# An antibody Fv against transcription elongation factor GreA

The starting design is an antibody Fv modelled against helices, a strand and nearby loops of GreA from Dehalococcoides mccartyi. Nothing here is measured: all structures and binding effects are predictions.

Target sequence: MVEKIPMTASGYKKLEDELSTLKVKRIDVIEEMRLAAMDKDMRENAPYHAAKEQRGQIEGRIKEIEHELKYADVSEYTDTNTSKVNMGSTVKLRDPKNGECCTYTLVSPKEIEPLKGKISASSPIGKAVFNRNKGEQIEIEVPSGTLQYIIEDISF

Starting design: VH: EVQLVQSGAEVKKPGESLKISCKGSGYTFTLYFIGWVRQMPGKGLEWMGYIWPQDSDTRYSPSFQGQVTISADKSISTAYLQWSSLKASDTAMYYCAKQRYSSRPFDYWGQGTLVTVSS VL: DIVMTQSPDSLAVSLGERATINCKSSQSVLYSSNDKNYLAWYQQKPGQPPKLLIYHASTRESGVPDRFSGSGSGTDFTLTISSLQAEDVAVYYCQQYYSTPYTFGQGTKVEIK

The two are predicted to dock like this:
């Protein structure tokens, strides 16, 4: 079973739009390579090699987006329609041992900003909190062991 | 309006080749899975496989691996199911159906293509 | 492969009465990461393609009447028609889409008694 990639409807739409844009850019880069290849000395053709590298980056990103769209698990909930953690939720987690809290927001892959607490639902924290209620105790598997938290609050 | 329109009924003899089609409209064809489902006369539904037309990623049920070919032509929003050599046991109704995400089942179905293979 | 087994193979129900169809999977179809059962129900009327009724075990597809409901989790699932109507005469299939190959139950024929 291939792992599903949780995202919002807006996140899915952004990926679709980026894919469309990249496909157009790919056409342009292939033409740049063709024009540059009209130079007789290919070994010293800096424009050709620059375009070739750019094409590689574009092809790589296209493959990533296609994978994400293929296995997307798109949320149909709005922030006003759920009492459970879902895409777009902000969760406050309390460590029961010391009372310290941390806050995370579940976002689509394109919107991930770990330093600001914006994480994917496929991250260890995201998996543990997804579809859970306020007050539930959760366990998070990390390389250093198992962490325990209580869902203190859910907001949108 | 989302539609899947399949090619017409076929009457064939054993050993003949056949390619039936499924044309999608009303949605972004390339970003949705197209599955093929067989229904033998008086029997239930059997998943044959699917294709994701954007990258041509194709999966087959083990029962149909090597027996049929699933393909698509993105430029005309059409998926295909193909046999190189038909058998009488291939007599069945064949449906195509679309799946927007792998996390959702088939929400729209074609009208079916009846394939009859007899001497 | 996940084997889907429906019961009964057929049933006859009086108009306005409850019809109950069971489906069992040989493996759990519950995706623990999102707590969704990757189980669908289809209706197939004579001479027509299948029509999606229920997905994720209990979520009704748009335009499907309230009398159709799905329940269950893991390996045991139920489709209920709370008040059978004449237009509900059909064969009903469960299907898992948890992993390939996708598999259908053998079907349950519902008739008016």
């Amino acid at each position: 079973m291939v792992e599903k990639i949780p995202m919002t409807a807006s996140g899915y739409k952004k990926l679709e739009d980026e894919l469309s844009t990249l496909k157009v850019k790919r056409i342009d880069v292939i033409e740049e390579m063709r024009l540059a290849a009209m130079d007789k000395d290919m070994r010293e053709n800096a424009p050709y090699h620059a375009a070739k590298e750019q094409r590689g980056q574009i092809e790589g990103r296209i493959k990533e987006i296609e994978h994400e769209l293929k296995y997307a698990d798109v949320s149909e909930y709005t922030d006003t329609n759920t009492s459970k953690v879902n895409m777009g939720s902000t969760v406050k987690l309390r460590d029961p041992k010391n009372g310290e809290c941390c806050t995370y927001t579940l976002v689509s892959p394109k919107e991930i900003e770990p330093l600001k607490g914006k994480i994917s639902a496929s991250s260890p924290i995201g998996k543990a909190v997804f579809n859970r209620n306020k007050g539930e105790q959760i366990e998070i598997e990390v390389p250093s062991g198992t962490l325990q938290y209580i869902i203190e609050d859910i907001s949108f | 309006e989302v539609q899947l329109v399949q090619s017409g009924a076929e009457v064939k003899k054993p050993g003949e080749s056949l390619k039936i089609s499924c044309k999608g409209s009303g949605y972004t064809f390339t970003l949705y899975f197209i599955g093929w489902v067989r229904q033998m006369p008086g029997k239930g539904l059997e998943w044959m496989g699917y294709i994701w037309p954007q990258d041509s990623d194709t999966r087959y049920s083990p029962s149909f691996q090597g027996q049929v070919t699933i393909s698509a032509d993105k430029s005309i929003s059409t998926a295909y199911l193909q046999w190189s050599s038909l058998k009488a046991s291939d007599t069945a109704m064949y449906y195509c159906a679309k799946q927007r995400y792998s996390s959702r089942p088939f929400d729209y179905w074609g009208q079916g293509t009846l394939v009859t293979v007899s001497s | 492969d996940i084997v889907m087994t429906q019961s009964p193979d057929s049933l006859a129900v009086s108009l306005g009465e409850r019809a109950t169809i069971n489906c069992k999977s040989s493996q759990s179809v519950l995706y623990s990461s999102n707590d969704k059962n990757y189980l669908a129900w289809y209706q197939q009327k004579p001479g027509q393609p299948p029509k999606l009724l229920i997905y994720h075990a209990s979520t009704r597809e748009s335009g499907v009447p309230d009398r159709f409901s799905g329940s269950g989790s893991g390996t045991d699932f139920t489709l209920t028609i709370s008040s059978l109507q004449a237009e509900d005469v059909a064969v009903y299939y469960c299907q898992q889409y948890y992993s390939t190959p996708y598999t259908f139950g053998q079907g349950t024929k519902v008739e008016i008694k």

Numbering is sequential along each chain. Heavy-chain F33 and W52 pack against target K70, while heavy-chain D55 and D57 form salt bridges with it. CDR-H3 meets the target strand at A72 to V74, and the light chain reaches target M1, K4, D73 and N131. Each mutant is compared with the parent sequence, meaning the best design at that point.

## The target strand and the helix contacts

Heavy-chain W52H with S103N, versus the parent sequence: the two are predicted to bind about the same, so the pair is not kept. In CDR-H2, tryptophan covers target E66, L69 and K70, whereas the smaller histidine reaches only K70. In CDR-H3, asparagine trades serine's hydrogen bond to the target A72 backbone for bonds to D73 and the V74 backbone. A loss may offset a gain, but neither mutation is tested alone.

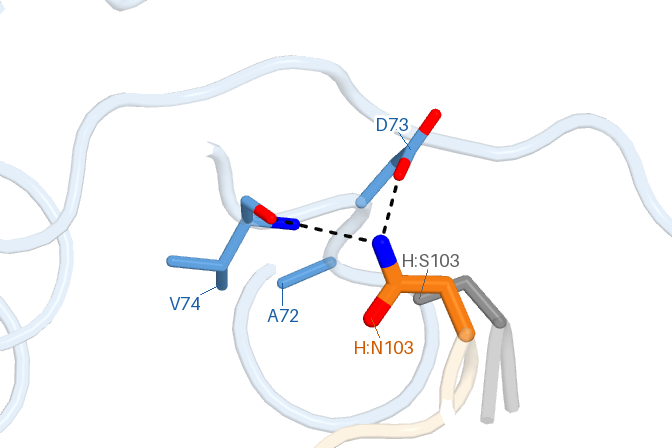
Heavy-chain S103N, with the old side chain gray, the new one orange, and target A72, D73 and V74 blue. These views use one predicted model apiece and draw its polar contacts as dashes; the text goes by what most predictions agree on, which may be fewer bonds.

Against GreA, heavy-chain Y101V makes for a worse predicted binder and is dropped. This CDR-H3 tyrosine lies against target Y12 and V74, and with valine the complex cannot be modelled reliably. Valine may be too short to span the two.

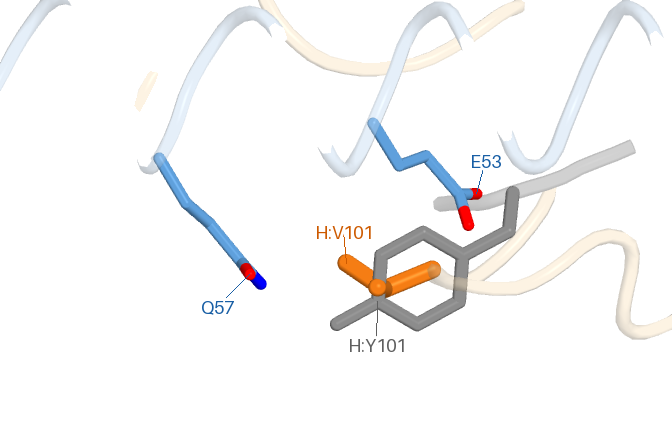
Heavy-chain Y101V near target E53 and Q57, with the old binder laid onto the new pose.

The predicted effect of heavy-chain L31T with S103N on binding is positive, and both enter the parent sequence. In CDR-H1, leucine packs against target E16 and L69, while the smaller, polar threonine only grazes these and Y12. Asparagine again bonds to target D73 and the V74 backbone, and heavy-chain Y32 gains packing with target Y12 and a hydrogen bond to E16. The added polar contacts may explain the gain, which belongs to the pair.

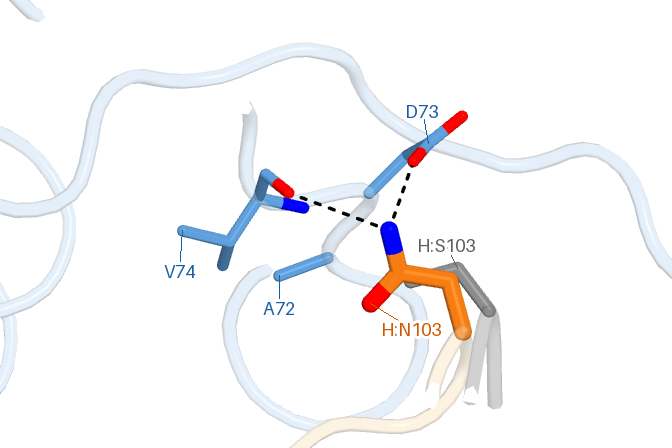
Heavy-chain S103N beside target A72, D73 and V74.

## CDR-H2 and CDR-H3

The heavy-chain Q54A mutant is expected to bind about as well as the parent sequence, which stays. This CDR-H2 glutamine hydrogen-bonds to target K23 and rests against E66. Alanine keeps only the E66 contact, but heavy-chain T30 picks up a bond to target K23, which may compensate.

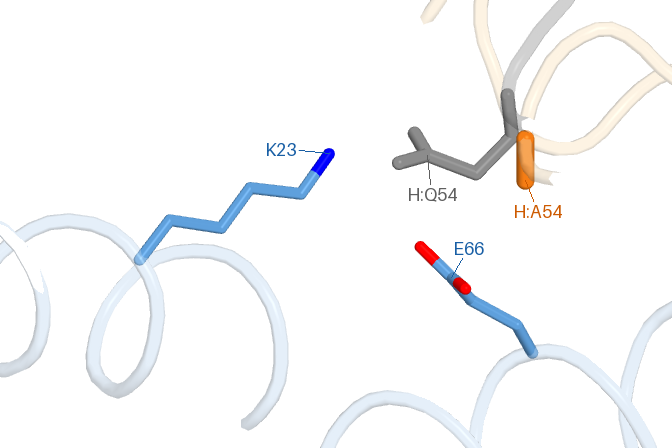
Heavy-chain Q54A beside target K23 and E66.

Heavy-chain Q54V probably makes for a worse binder in the predictions and is set aside. Like alanine, valine keeps the packing with target E66 and loses the K23 bond. Heavy-chain F33 also loses contact with target K70, so the branched side chain may shift how the loops sit.

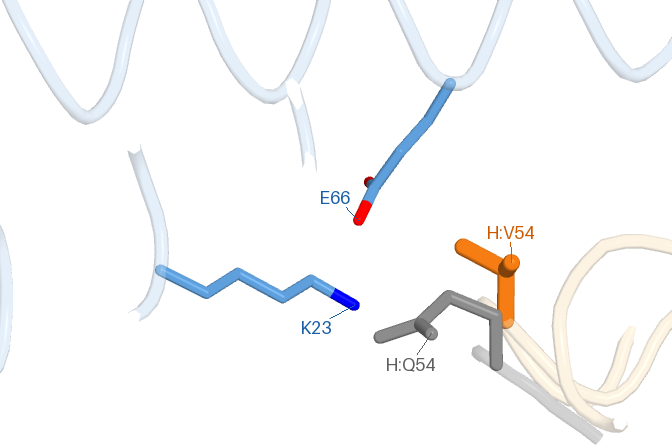
Heavy-chain Q54V beside target K23 and E66.

The computed effect of heavy-chain Y101I on binding is strongly negative, so tyrosine stays. Without the ring against target Y12 and V74, no dependable binding arrangement emerges. Both valine and isoleucine fall short, suggesting that the site needs tyrosine's reach or flat shape as well as hydrophobicity.

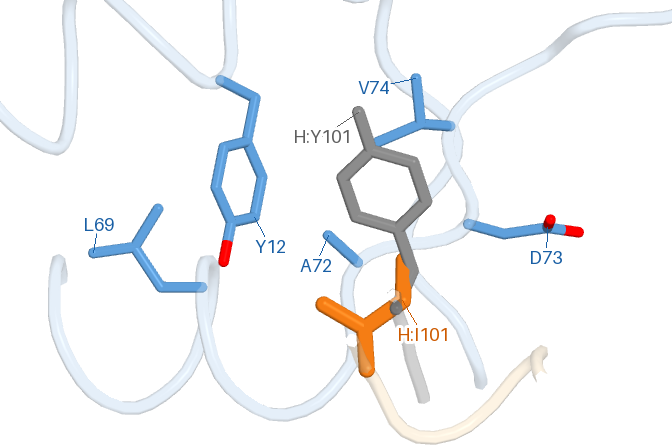
Heavy-chain Y101I among target Y12, L69, A72, D73 and V74.

Set against the parent sequence, the heavy-chain Q54G mutant is predicted to bind tighter, and glycine is carried forward. It gives up glutamine's hydrogen bond and only brushes target K23 and E66, but heavy-chain W52 gains a hydrogen bond to target E66. Since alanine brings no gain and valine is probably harmful, glycine's backbone freedom may be what lets the loop settle.

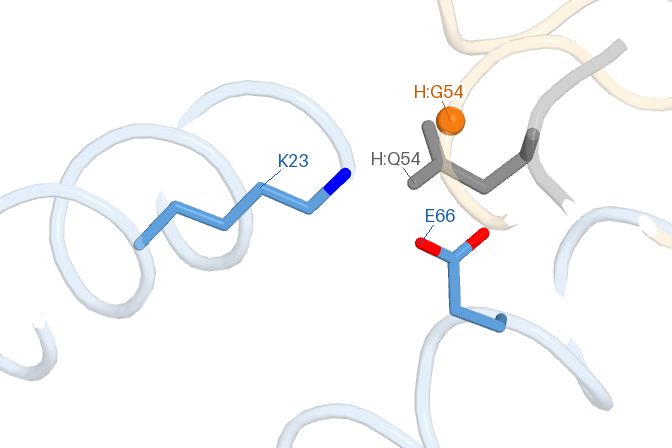
Heavy-chain Q54G beside target K23 and E66.

## Around target K70

Heavy-chain D55K makes for a far worse predicted binder and is discarded. The CDR-H2 aspartate forms a salt bridge with target K70, though it also lies near the negative E66. The lysine mutant cannot be placed with confidence. Reversing the charge probably costs more at K70 than it could recover at E66.

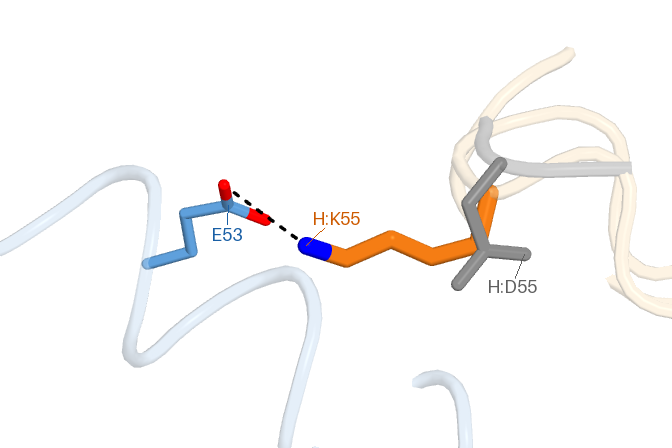
Heavy-chain D55K near target E53, with the old binder laid onto the new pose.

The modelled effect of heavy-chain F33Y on binding is strongly negative, and the parent sequence stands. Either ring at this CDR-H1 position packs against target K70. However, hydrogen bonds from heavy-chain W52 to target E66 and from heavy-chain S102 to the target K70 backbone disappear. The added hydroxyl may disturb the fit by more than new CDR-H3 contacts with target E76 can repay.

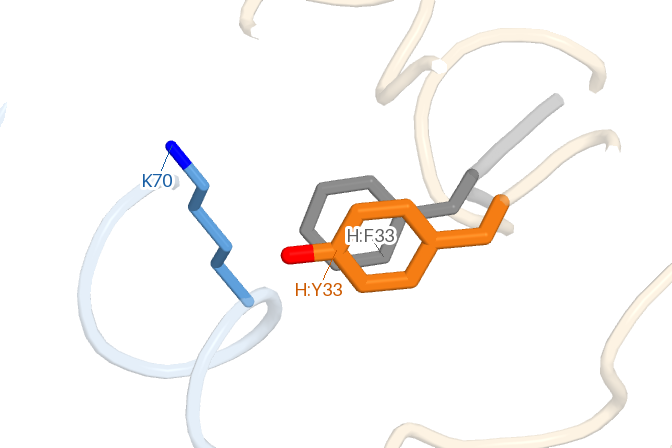
Heavy-chain F33Y beside target K70.

Compared with the parent sequence, the heavy-chain S102L mutant is predicted to bind far more weakly and is not kept. This CDR-H3 serine hydrogen-bonds to target K4 and the backbone of K70 and A72. With leucine, the antibody's position becomes uncertain, plausibly because a bulky side chain without a hydroxyl suits this polar spot poorly.

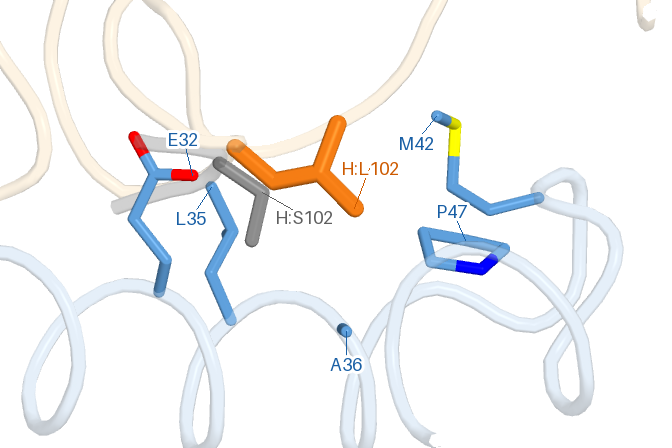
Heavy-chain S102L near target E32, L35, A36, M42 and P47, with the old binder laid onto the new pose.

Against GreA, heavy-chain F33W makes for a better predicted binder and joins the parent sequence. Tryptophan preserves phenylalanine's packing against target K70 and adds a hydrogen bond to its backbone. The indole NH seems to offer a donor where the target can use it, which tyrosine's hydroxyl apparently does not.

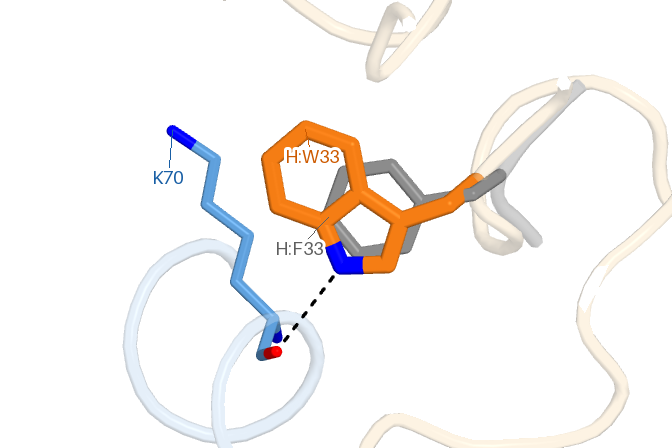
Heavy-chain F33W beside target K70.

## CDR-H3 and CDR-H1

The predicted effect of heavy-chain N103M on binding is about neutral, so asparagine remains. Asparagine hydrogen-bonds to target D73 and the V74 backbone. Methionine instead lies along target K4, Y71, A72 and D73, with a backbone-to-backbone bond to A72. Broader packing may balance the lost polar contacts.

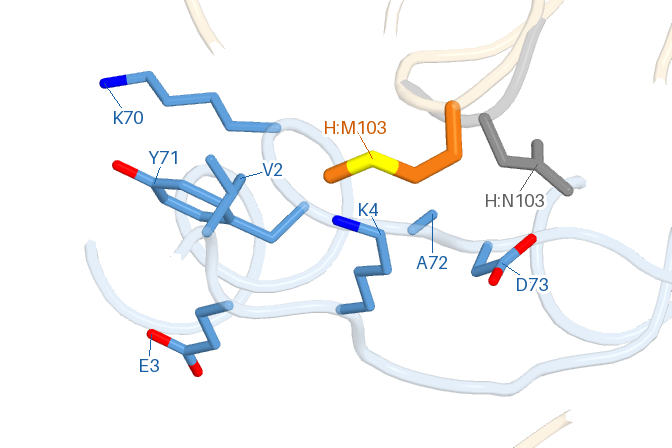
Heavy-chain N103M among target K4, Y71, A72 and D73.

Next to the parent sequence, the heavy-chain Y32I mutant is expected to bind much more weakly and is dropped. The CDR-H1 tyrosine packs against target Y12 and E16 and hydrogen-bonds to E16, whereas isoleucine makes no lasting contact. Heavy-chain W33 and W52 also lose their hydrogen bonds to the target, suggesting that the tyrosine helps seat them.

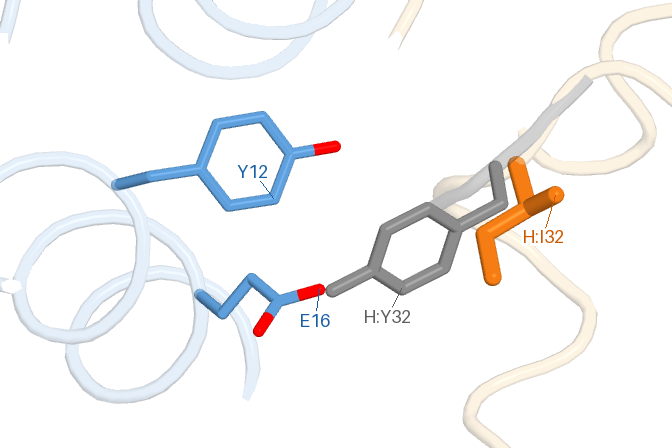
Heavy-chain Y32I beside target Y12 and E16.

Heavy-chain W33D makes for a far worse binder by prediction, so tryptophan stays. The mutation removes the ring that packs against target K70 and bonds to its backbone, and no convincing complex results. Although aspartate could in principle pair with lysine, charge seems a poor substitute for aromatic surface here.

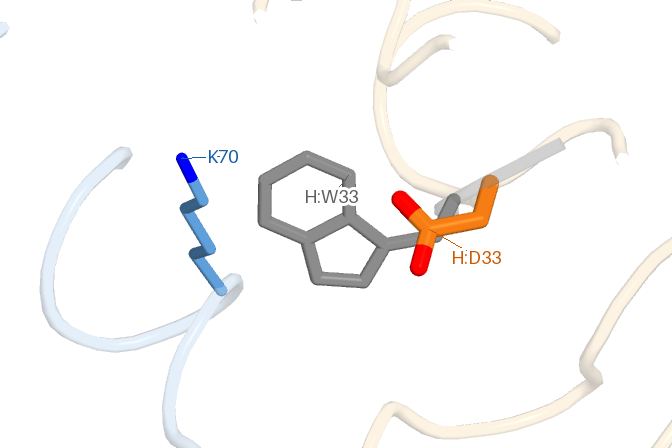
Heavy-chain W33D beside target K70.

## The whole interface

The best design carries heavy-chain L31T, F33W, Q54G and S103N. It is predicted to bind far better than the starting design, and its interface is modelled with confidence.

Final design: VH: EVQLVQSGAEVKKPGESLKISCKGSGYTFTTYWIGWVRQMPGKGLEWMGYIWPGDSDTRYSPSFQGQVTISADKSISTAYLQWSSLKASDTAMYYCAKQRYSNRPFDYWGQGTLVTVSS VL: DIVMTQSPDSLAVSLGERATINCKSSQSVLYSSNDKNYLAWYQQKPGQPPKLLIYHASTRESGVPDRFSGSGSGTDFTLTISSLQAEDVAVYYCQQYYSTPYTFGQGTKVEIK

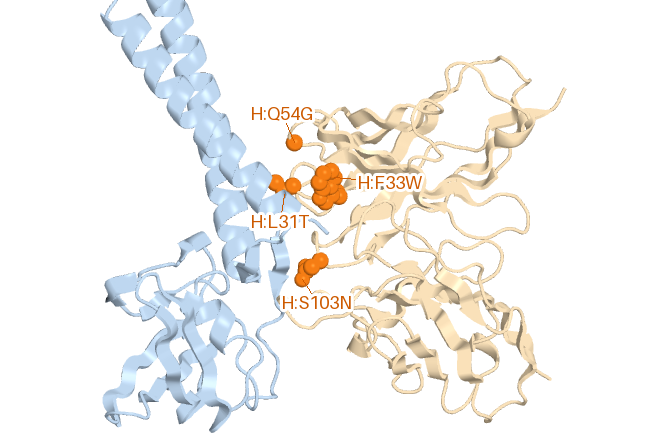
The final complex, with the target pale blue, the binder pale orange and side chains that differ from the start as orange spheres.

The predictions favor surrounding target K70 with aromatic rings at heavy-chain 33 and 52 and acidic side chains at heavy-chain 55 and 57. Tryptophan does best at heavy-chain 33, and glycine at heavy-chain 54. Around target Y12, they favor tyrosines at heavy-chain 32 and 101. Near the target strand, they favor a small, hydrogen-bonding serine at heavy-chain 102. Heavy-chain T31 and N103 help as a pair, with methionine about as good at 103. Light-chain Y31, Y38 and Y98 cover the target's N-terminus, though no mutant tests them.

The heavy-chain changes to avoid, on these predictions, are branched aliphatic residues at 32 or 101, tyrosine or aspartate at 33, lysine at 55, leucine at 102 and probably valine at 54.